Researcher: A tyrosine stands on a helix at the edge of the site, with a strand running alongside. The target is an AsnC family protein from Jannaschia, possibly a single domain of it, and the binder is a nanobody, numbered sequentially along its chain.

The target reads: MNCVFVQIRCKPATAYKVAEAIALREIHSELYSTSGEYDLLVKLYIPKDKDVGLYINDNLLDIEGIERTLTTLTFRTF

The starting binder reads: QVQLAESGGGLVQAGGSLRLSCAASGRTSGYGPTGWFRQAPGKERDFVAGIMSIDGETYYADSVKGRFTITRDNYKNTLYLQMDSLKPEDTAVYYCKGFTFSDSDGIFRDVWGQGTLVTVSS

Predicted complex (target, then binder):
């Protein structure tokens, strides 16, 4: 499993709707409300045999309310 | 702290109906139960139905569309699943899922009920 973080910018007043949709899909390990340019931070684990970009596209990006995402790959935990 | 309690499970013959309830107890801060999942013996837990807290939009797994109906009573903070035209394949432990947010740490958390067994005999 690869650990990946996705920052999500949501349309005005949609962050909780987006967060709830993520939770119903069970794709997250952790989910946070954040300040700044992005509204949500999702920690997820992606099977090593899956393309990260396609996995996020297929499982996350069709949720209504998402404007932009920024994906951060991780290589090591300390 | 919020707790979810499912009820309404039992034994029913194929073609029959059951209505599951999920009651939230404790402080929910405006969010409560939002979905039903099920786990058959030896299988992973699967999504059954969901209802969005804000706009009431509903979602169903393909295997239950047209047979199951999710509703919510926001006053009672209770989630319902009406299950009609039941099949043996619907036999599972059914779990209610809730979704909460804490302003103190900015974390969204899943909350699960203990489950209620539904057995559909052929």
């Amino acid at each position: 499993m690869n650990c990946v973080f996705v920052q999500i910018r949501c349309k005005p007043a949609t962050a909780y709707k987006v967060a709830e949709a993520i939770a119903l899909r069970e794709i997250h390990s952790e989910l946070y409300s954040t300040s700044g340019e992005y509204d949500l931070l999702v920690k997820l684990y992606i099977p090593k045999d899956k393309d990260v970009g396609l996995y996020i596209n297929d499982n996350l990006l069709d949720i209504e309310g998402i404007e932009r995402t920024l994906t951060t790959l991780t290589f090591r935990t300390f | 702290q919020v707790q979810l309690a499912e009820s309404g499970g039992g034994l029913v013959q194929a073609g029959g109906s059951l209505r599951l309830s999920c009651a939230a107890s404790g402080r929910t801060s405006g969010y409560g139960p939002t979905g039903w999942f099920r786990q058959a013996p030896g299988k992973e837990r699967d999504f059954v139905a969901g209802i969005m807290s804000i706009d009431g939009e509903t979602y169903y797994a393909d295997s239950v569309k047209g047979r199951f109906t999710i509703t919510r009573d926001n006053y009672k903070n209770t989630l319902y699943l009406q299950m009609d035209s039941l099949k043996p394949e619907d036999t599972a432990v059914y779990y209610c899922k809730g979704f909460t947010f804490s302003d103190s740490d900015g974390i969204f958390r899943d909350v699960w009920g203990q489950g209620t067994l539904v057995t559909v005999s052929s």

Modeller: Every structure and binding effect we discuss is inferred by computation, not observed. The site spans the target's helix from Tyr16 to Leu24, a loop carrying Glu26 and His28, and the strand from Glu30 to Ser33. Each trial edits the binder and is compared with the running best.

Researcher: The first trial puts aspartate in place of Thr34 and leucine in place of Phe108. Thr34, in CDR1, hydrogen-bonds to the target's Glu20 and touches Leu24. Phe108, in CDR3, nestles among the target's Tyr16, Ala19, Leu31, Tyr32, Ser33 and Leu40. Do these edits leave binding intact?

Modeller: No, they severely impair predicted binding, and no reliable complex emerges. Aspartate may repel the target's Glu20, and leucine may underfill the pocket, but the two effects can't be separated here.

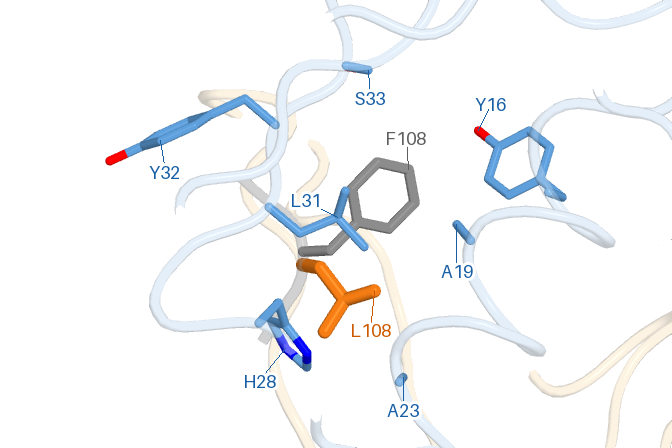
Leucine in place of Phe108 near the target's Tyr16, Ala19 and Leu31, with the old side chain gray, the new one orange and target residues blue. The close-ups each come from a single predicted structure, whose polar contacts are dashed; the text follows the consensus of the predictions, so the two can differ.

Researcher: Suppose someone swaps in glycine for Ile51 and serine for Phe99. Ile51, in CDR2, grazes the target's Glu20, while Phe99, in CDR3, covers Ala19, Glu20, Ala23 and Leu31. Is that an upgrade?

Modeller: No, a large predicted downgrade, with no dependable placement of the binder. Serine probably leaves nonpolar surface uncovered, and glycine may loosen CDR2.

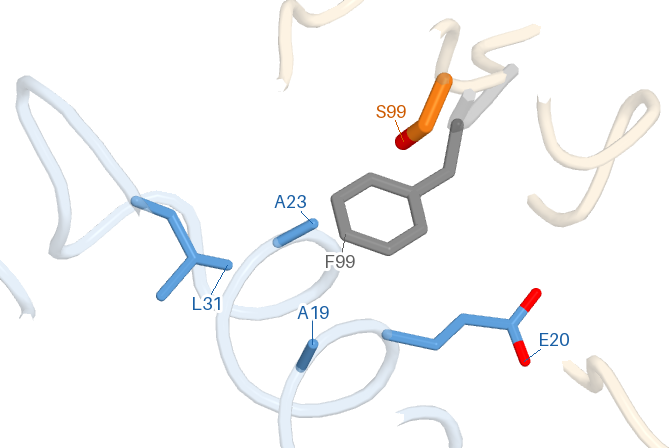
Serine in place of Phe99, laid onto the earlier design's pose, by the target's Ala19, Glu20, Ala23 and Leu31.

Researcher: Take leucine in place of both Thr34 and Met52, the CDR2 residue lying against the target's Lys17, Glu20 and Ala21. Is the effect on affinity enhancing, neutral or detrimental?

Modeller: Enhancing, as modelled, so this becomes the running best. Leu34 gives up the hydrogen bond and rests on the target's Glu20 and Leu24. Leu52 keeps Lys17 and Glu20, and the binder's Glu57 gains a salt bridge to Lys17. Even charged side chains have greasy stems, which may suit leucine, though neither edit is isolated.

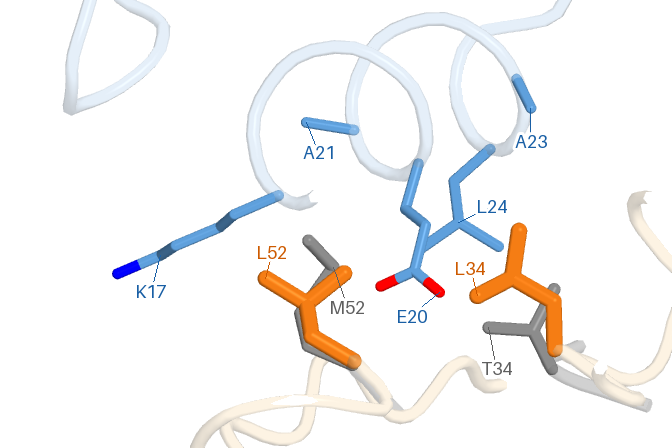
Leucines in place of Thr34 and Met52 beside the target's Lys17, Glu20 and Leu24.

Researcher: Now only leucine in place of Phe108, the ring lodged between the target's helix and strand. Is the target bound less tightly?

Modeller: Yes, far less tightly by prediction. Leu108 retains the backbone hydrogen bond and packing with the target's Leu31 but loses the rest of the pocket. A shorter, branched side chain apparently can't span what the flat ring does.

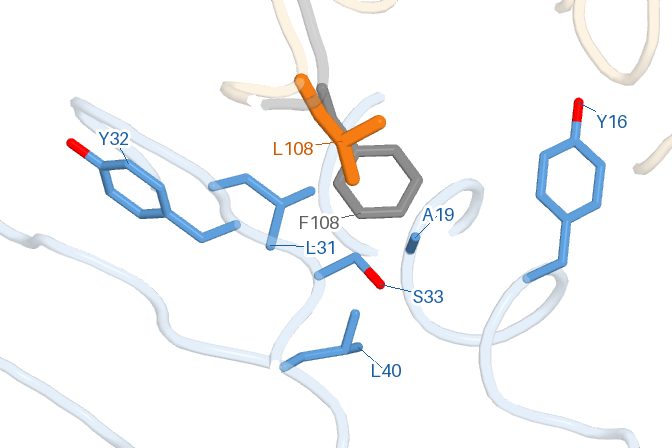
Leucine in place of Phe108 amid the target's Tyr16, Ala19, Leu31, Tyr32, Ser33 and Leu40.

Researcher: Ile107, in CDR3, leans on the target's Tyr32. Does lysine in its place leave binding intact?

Modeller: Yes, and it improves predicted binding, so it joins the running best. Lys107 still lies along the target's Tyr32 and also reaches Glu30. Its long stem can stand in for isoleucine, and positive charge near a glutamate plausibly helps, although no salt bridge appears.

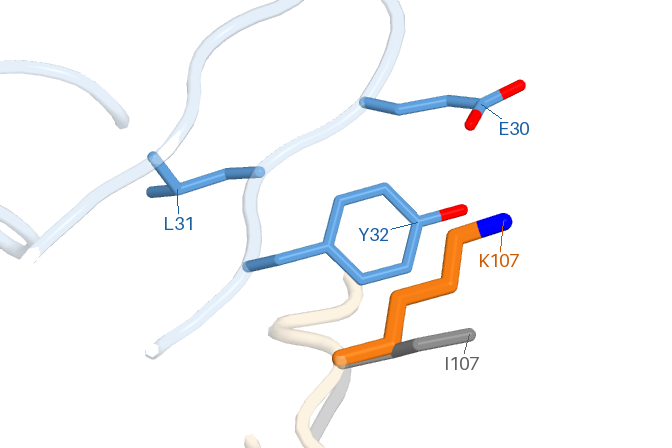
Lysine in place of Ile107 next to the target's Glu30 and Tyr32.

Researcher: Suppose valine goes in place of Ile54 and serine in place of Asp105. Ile54, in CDR2, now only skims the target's Tyr16, Lys17 and Glu20, and Asp105, in CDR3, brushes Tyr32. An upgrade?

Modeller: No, a computed downgrade. Val54 settles against the target's Tyr16 and Lys17, and Ser105 remains peripheral. These contacts don't explain the loss.

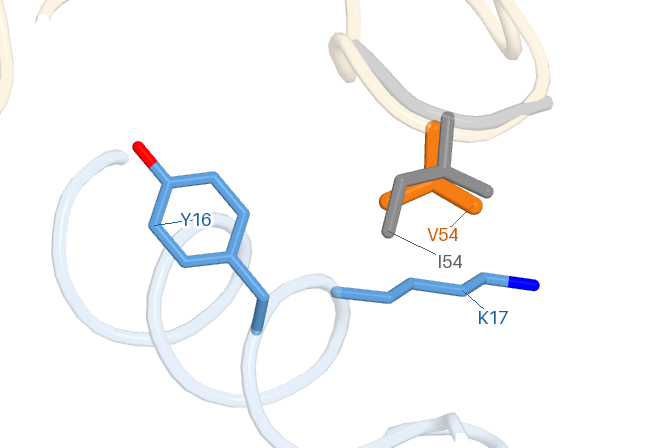
Valine in place of Ile54 near the target's Tyr16 and Lys17.

Researcher: How do you classify tryptophan in place of Phe101, a CDR3 residue touching the target's Ser33, together with leucine in place of the pocket-filling Phe108?

Modeller: Strongly detrimental to predicted affinity. Trp101 spreads over the target's Tyr16, Ala19, Leu31, Tyr32 and Ser33, while Leu108 touches Ala23 and Leu31. The binder's Leu34 and Phe99 lose some helix contacts, and its Asp110 nears the target's like-charged Glu26. A ring supplied from another position seems a poor substitute.

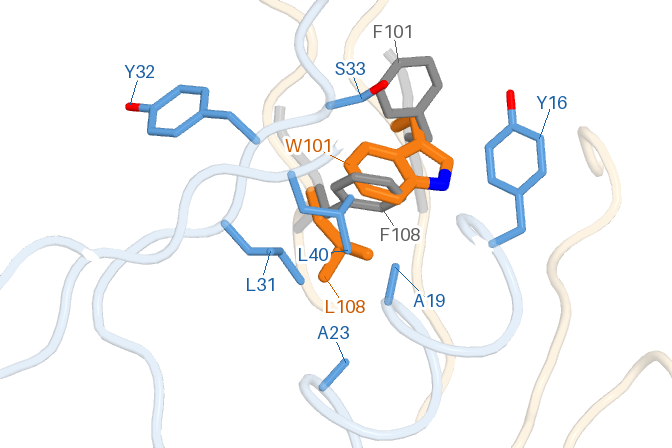
Tryptophan in place of Phe101 and leucine in place of Phe108 by the target's Tyr16, Ala19, Leu31 and Tyr32.

Researcher: Tyr31, in CDR1, contacts the target's Tyr16 and Glu20, and Lys107 contacts Glu30 and Tyr32. Is the target held less tightly with asparagine in place of Tyr31 and proline in place of Lys107?

Modeller: Yes, the expected hold is much weaker. Asn31 hardly reaches the target's Glu20, and Pro107 keeps only Tyr32. The binder's Gly106 loses its backbone hydrogen bond to the target's Ser33, and Phe101 and Leu34 also lose contacts. Proline may distort the pairing with the strand, but the missing tyrosine could matter too.

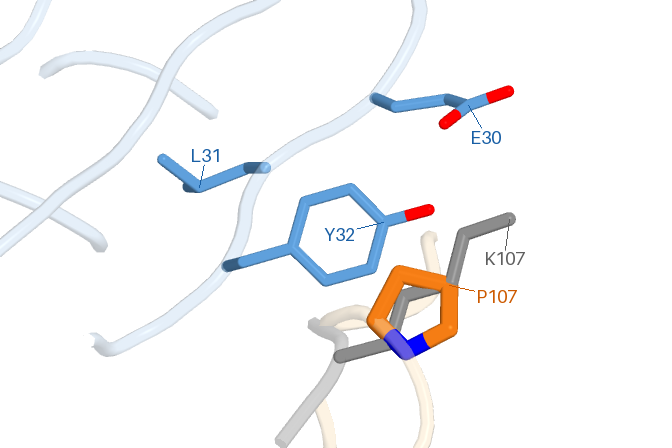
Proline in place of Lys107 alongside the target's Glu30, Leu31 and Tyr32.

Researcher: Does binding stay intact with isoleucine in place of Leu34, which rests on the target's Glu20 and Leu24, and serine in place of Phe108 in the pocket?

Modeller: No, predicted binding is impaired. Ile34 keeps the same partners. Ser108 adds a hydrogen bond to the backbone of the target's Leu31 but vacates most of the pocket, and the binder's Phe101 picks up Ala19, Leu31 and Tyr32. Losing the ring is the likely cost; why the drop is milder than with Leu108 is unclear.

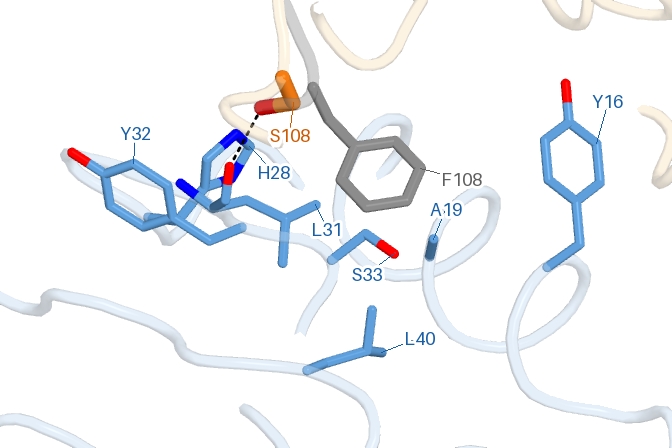
Serine in place of Phe108 near the target's Tyr16, Ala19, Leu31 and Leu40.

Researcher: Say alanine goes in place of Tyr31, on the target's Tyr16 and Glu20, and aspartate in place of Gly50, which just meets Leu24. Is that a step up?

Modeller: No, a steep predicted step down, without a credible bound arrangement. Alanine removes the ring, while aspartate may force bulk and charge beside a nonpolar patch. Either could be responsible.

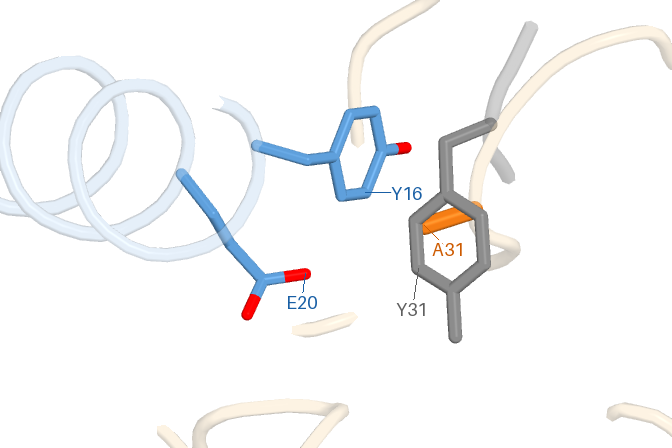
Alanine in place of Tyr31 by the target's Tyr16 and Glu20.

Researcher: Consider phenylalanine in place of Leu34 and tyrosine in place of Phe99, both of which lie against the target's helix around Glu20. Enhancing, neutral or detrimental?

Modeller: Highly detrimental, by prediction. Phe34 adds the target's Ala23. Tyr99 hydrogen-bonds to the backbone of Tyr16 but leaves Ala19 and Leu31, and the binder's Glu57 loses its salt bridge. Enlarging both side chains may crowd the helix.

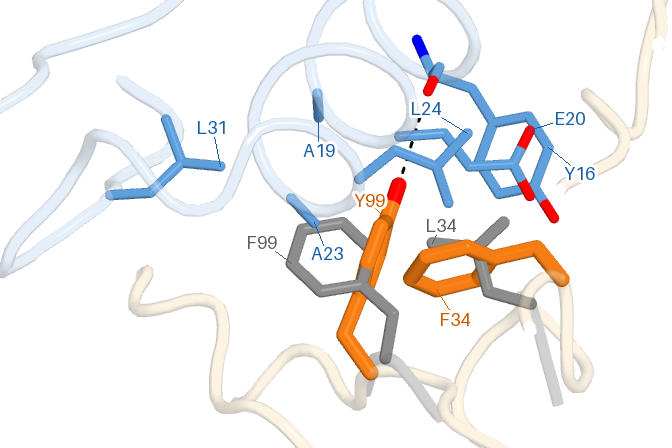
Phenylalanine in place of Leu34 and tyrosine in place of Phe99 against the target's Tyr16, Glu20, Ala23 and Leu24.

Researcher: Does the grip loosen with valine alone in place of Phe108, between the target's helix and strand?

Modeller: Yes, the modelled grip is far looser. Val108 holds only the target's Leu31. The binder's Gly30 gains a hydrogen bond to the target's Tyr16, but Glu57's salt bridge and Phe99's contact with Leu31 disappear. Being hydrophobic evidently isn't enough without the ring's reach.

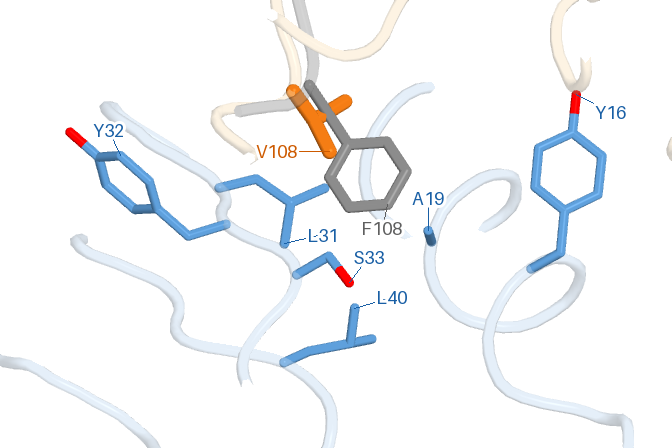
Valine in place of Phe108 among the target's Tyr16, Ala19, Leu31 and Leu40.

Researcher: Asp105 only brushes the target's Tyr32. Does serine in its place, by itself, leave binding intact?

Modeller: No, it impairs computed binding. Ser105 makes the same faint contact, so the interface offers no explanation; aspartate might support the loop's shape. This edit could also account for the earlier loss when it accompanies Val54.

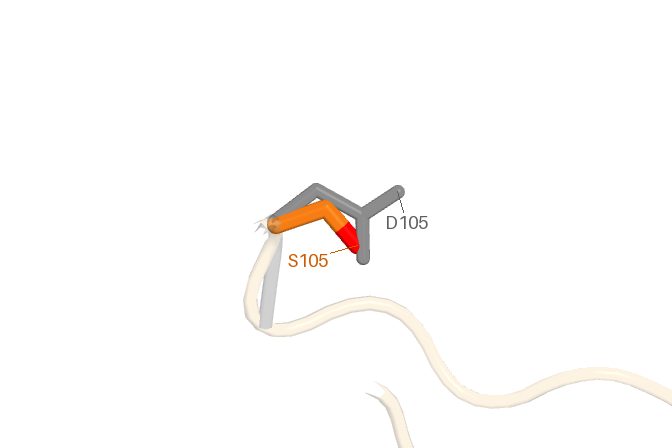
Serine in place of Asp105, with no target residue close enough to be drawn.

Researcher: Suppose we have aspartate in place of Tyr31, on the target's Tyr16 and Glu20, and leucine in place of Tyr59, which grazes Leu24. An upgrade?

Modeller: No, a major predicted downgrade, and the binder finds no convincing position. Aspartate near the target's Glu20 may be repelled, though the edit at 59 could share the blame.

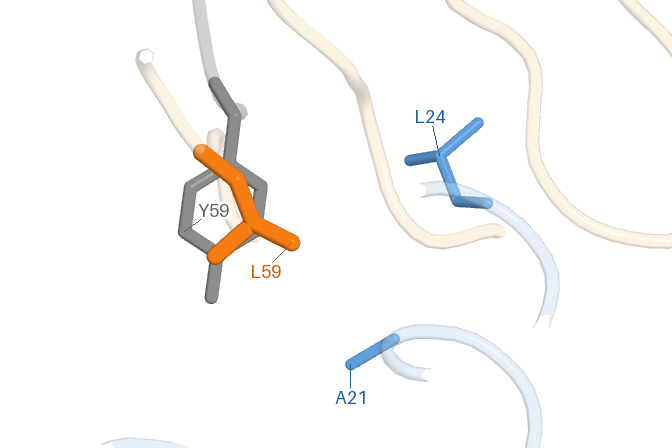
Leucine in place of Tyr59 near the target's Ala21 and Leu24.

Researcher: Ser53, in CDR2, hydrogen-bonds to the target's Glu20 through both side chain and backbone, and Gly106 pairs with the backbone of Ser33. How do you classify isoleucine in place of Ser53 with leucine in place of Gly106?

Modeller: Detrimental in the prediction. Both backbone bonds survive, and the binder's Ile53 and Ile54 pack against the target's Glu20, with Ile54 adding a backbone bond. The hydroxyl's bond is gone, however. That loss, or strain from replacing a flexible glycine, may outweigh the gains.

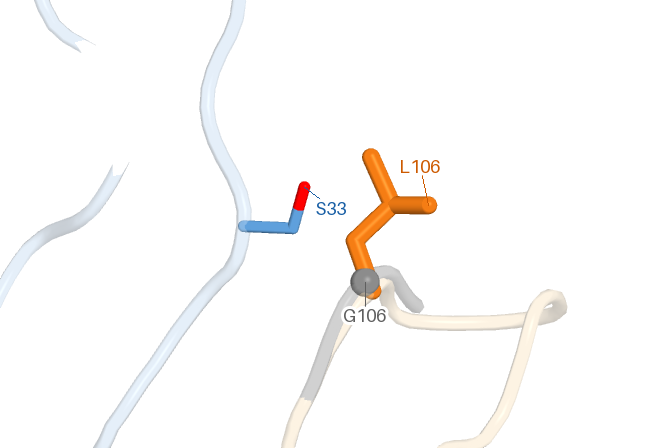
Leucine in place of Gly106 beside the target's Ser33.

Researcher: Take valine in place of Ile54, which skims the target's Tyr16, Lys17 and Glu20, and leucine in place of Phe99, which covers Ala19, Glu20, Ala23 and Leu31. Is the target bound less tightly?

Modeller: No, more tightly by prediction, and both edits are kept. Val54 has only faint contact with the target's Lys17 and Glu20, and Leu99 sits on Glu20 and Ala23. Reduced contact doesn't explain a gain. A compact nonpolar side chain may fit the helix more easily, but neither edit can claim the credit alone.

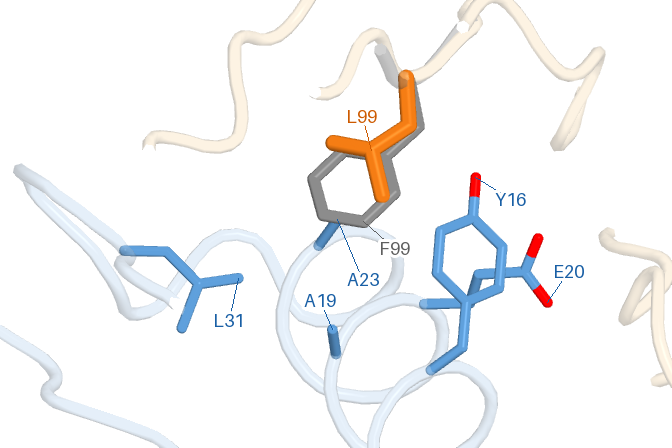
Leucine in place of Phe99 near the target's Ala19, Glu20, Ala23 and Leu31.

Researcher: Which design is best overall?

Modeller: That one, carrying Leu34, Leu52, Val54, Leu99 and Lys107. Its predicted binding is far better than the start's, and its interface is modelled with confidence.

It reads: QVQLAESGGGLVQAGGSLRLSCAASGRTSGYGPLGWFRQAPGKERDFVAGILSVDGETYYADSVKGRFTITRDNYKNTLYLQMDSLKPEDTAVYYCKGLTFSDSDGKFRDVWGQGTLVTVSS

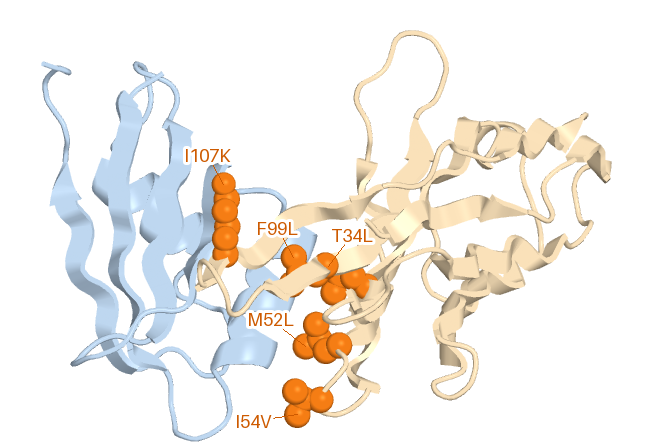
The whole final complex, with the target pale blue, the binder pale orange and side chains that differ from the start as orange spheres.

Researcher: What does this target want from a binder?

Modeller: Most clearly, the predictions favor phenylalanine at binder position 108, filling the pocket between helix and strand. They favor backbone pairing from 106 and 108 to the target's Ser33 and Leu31, and lysine at 107 beside Glu30 and Tyr32.

Along the helix they favor medium-sized nonpolar side chains, with leucines at 34, 52 and 99, plus Ser53 bonding to the target's Glu20, though that evidence comes from paired edits. The best design also sets Asp55 and Glu57 against the target's Lys17, Arg45 and Lys97 against Glu26, and Asp110 against His28, while framework Phe37 and Trp112 pack near Glu26. None of those is edited here.

The predictions argue against shrinking Phe108 or trading Asp105 for serine. Less certainly, they discourage replacing Tyr31, proline at 107, serine at 99, aromatic rings at both 34 and 99, and new negative charge near the target's Glu20.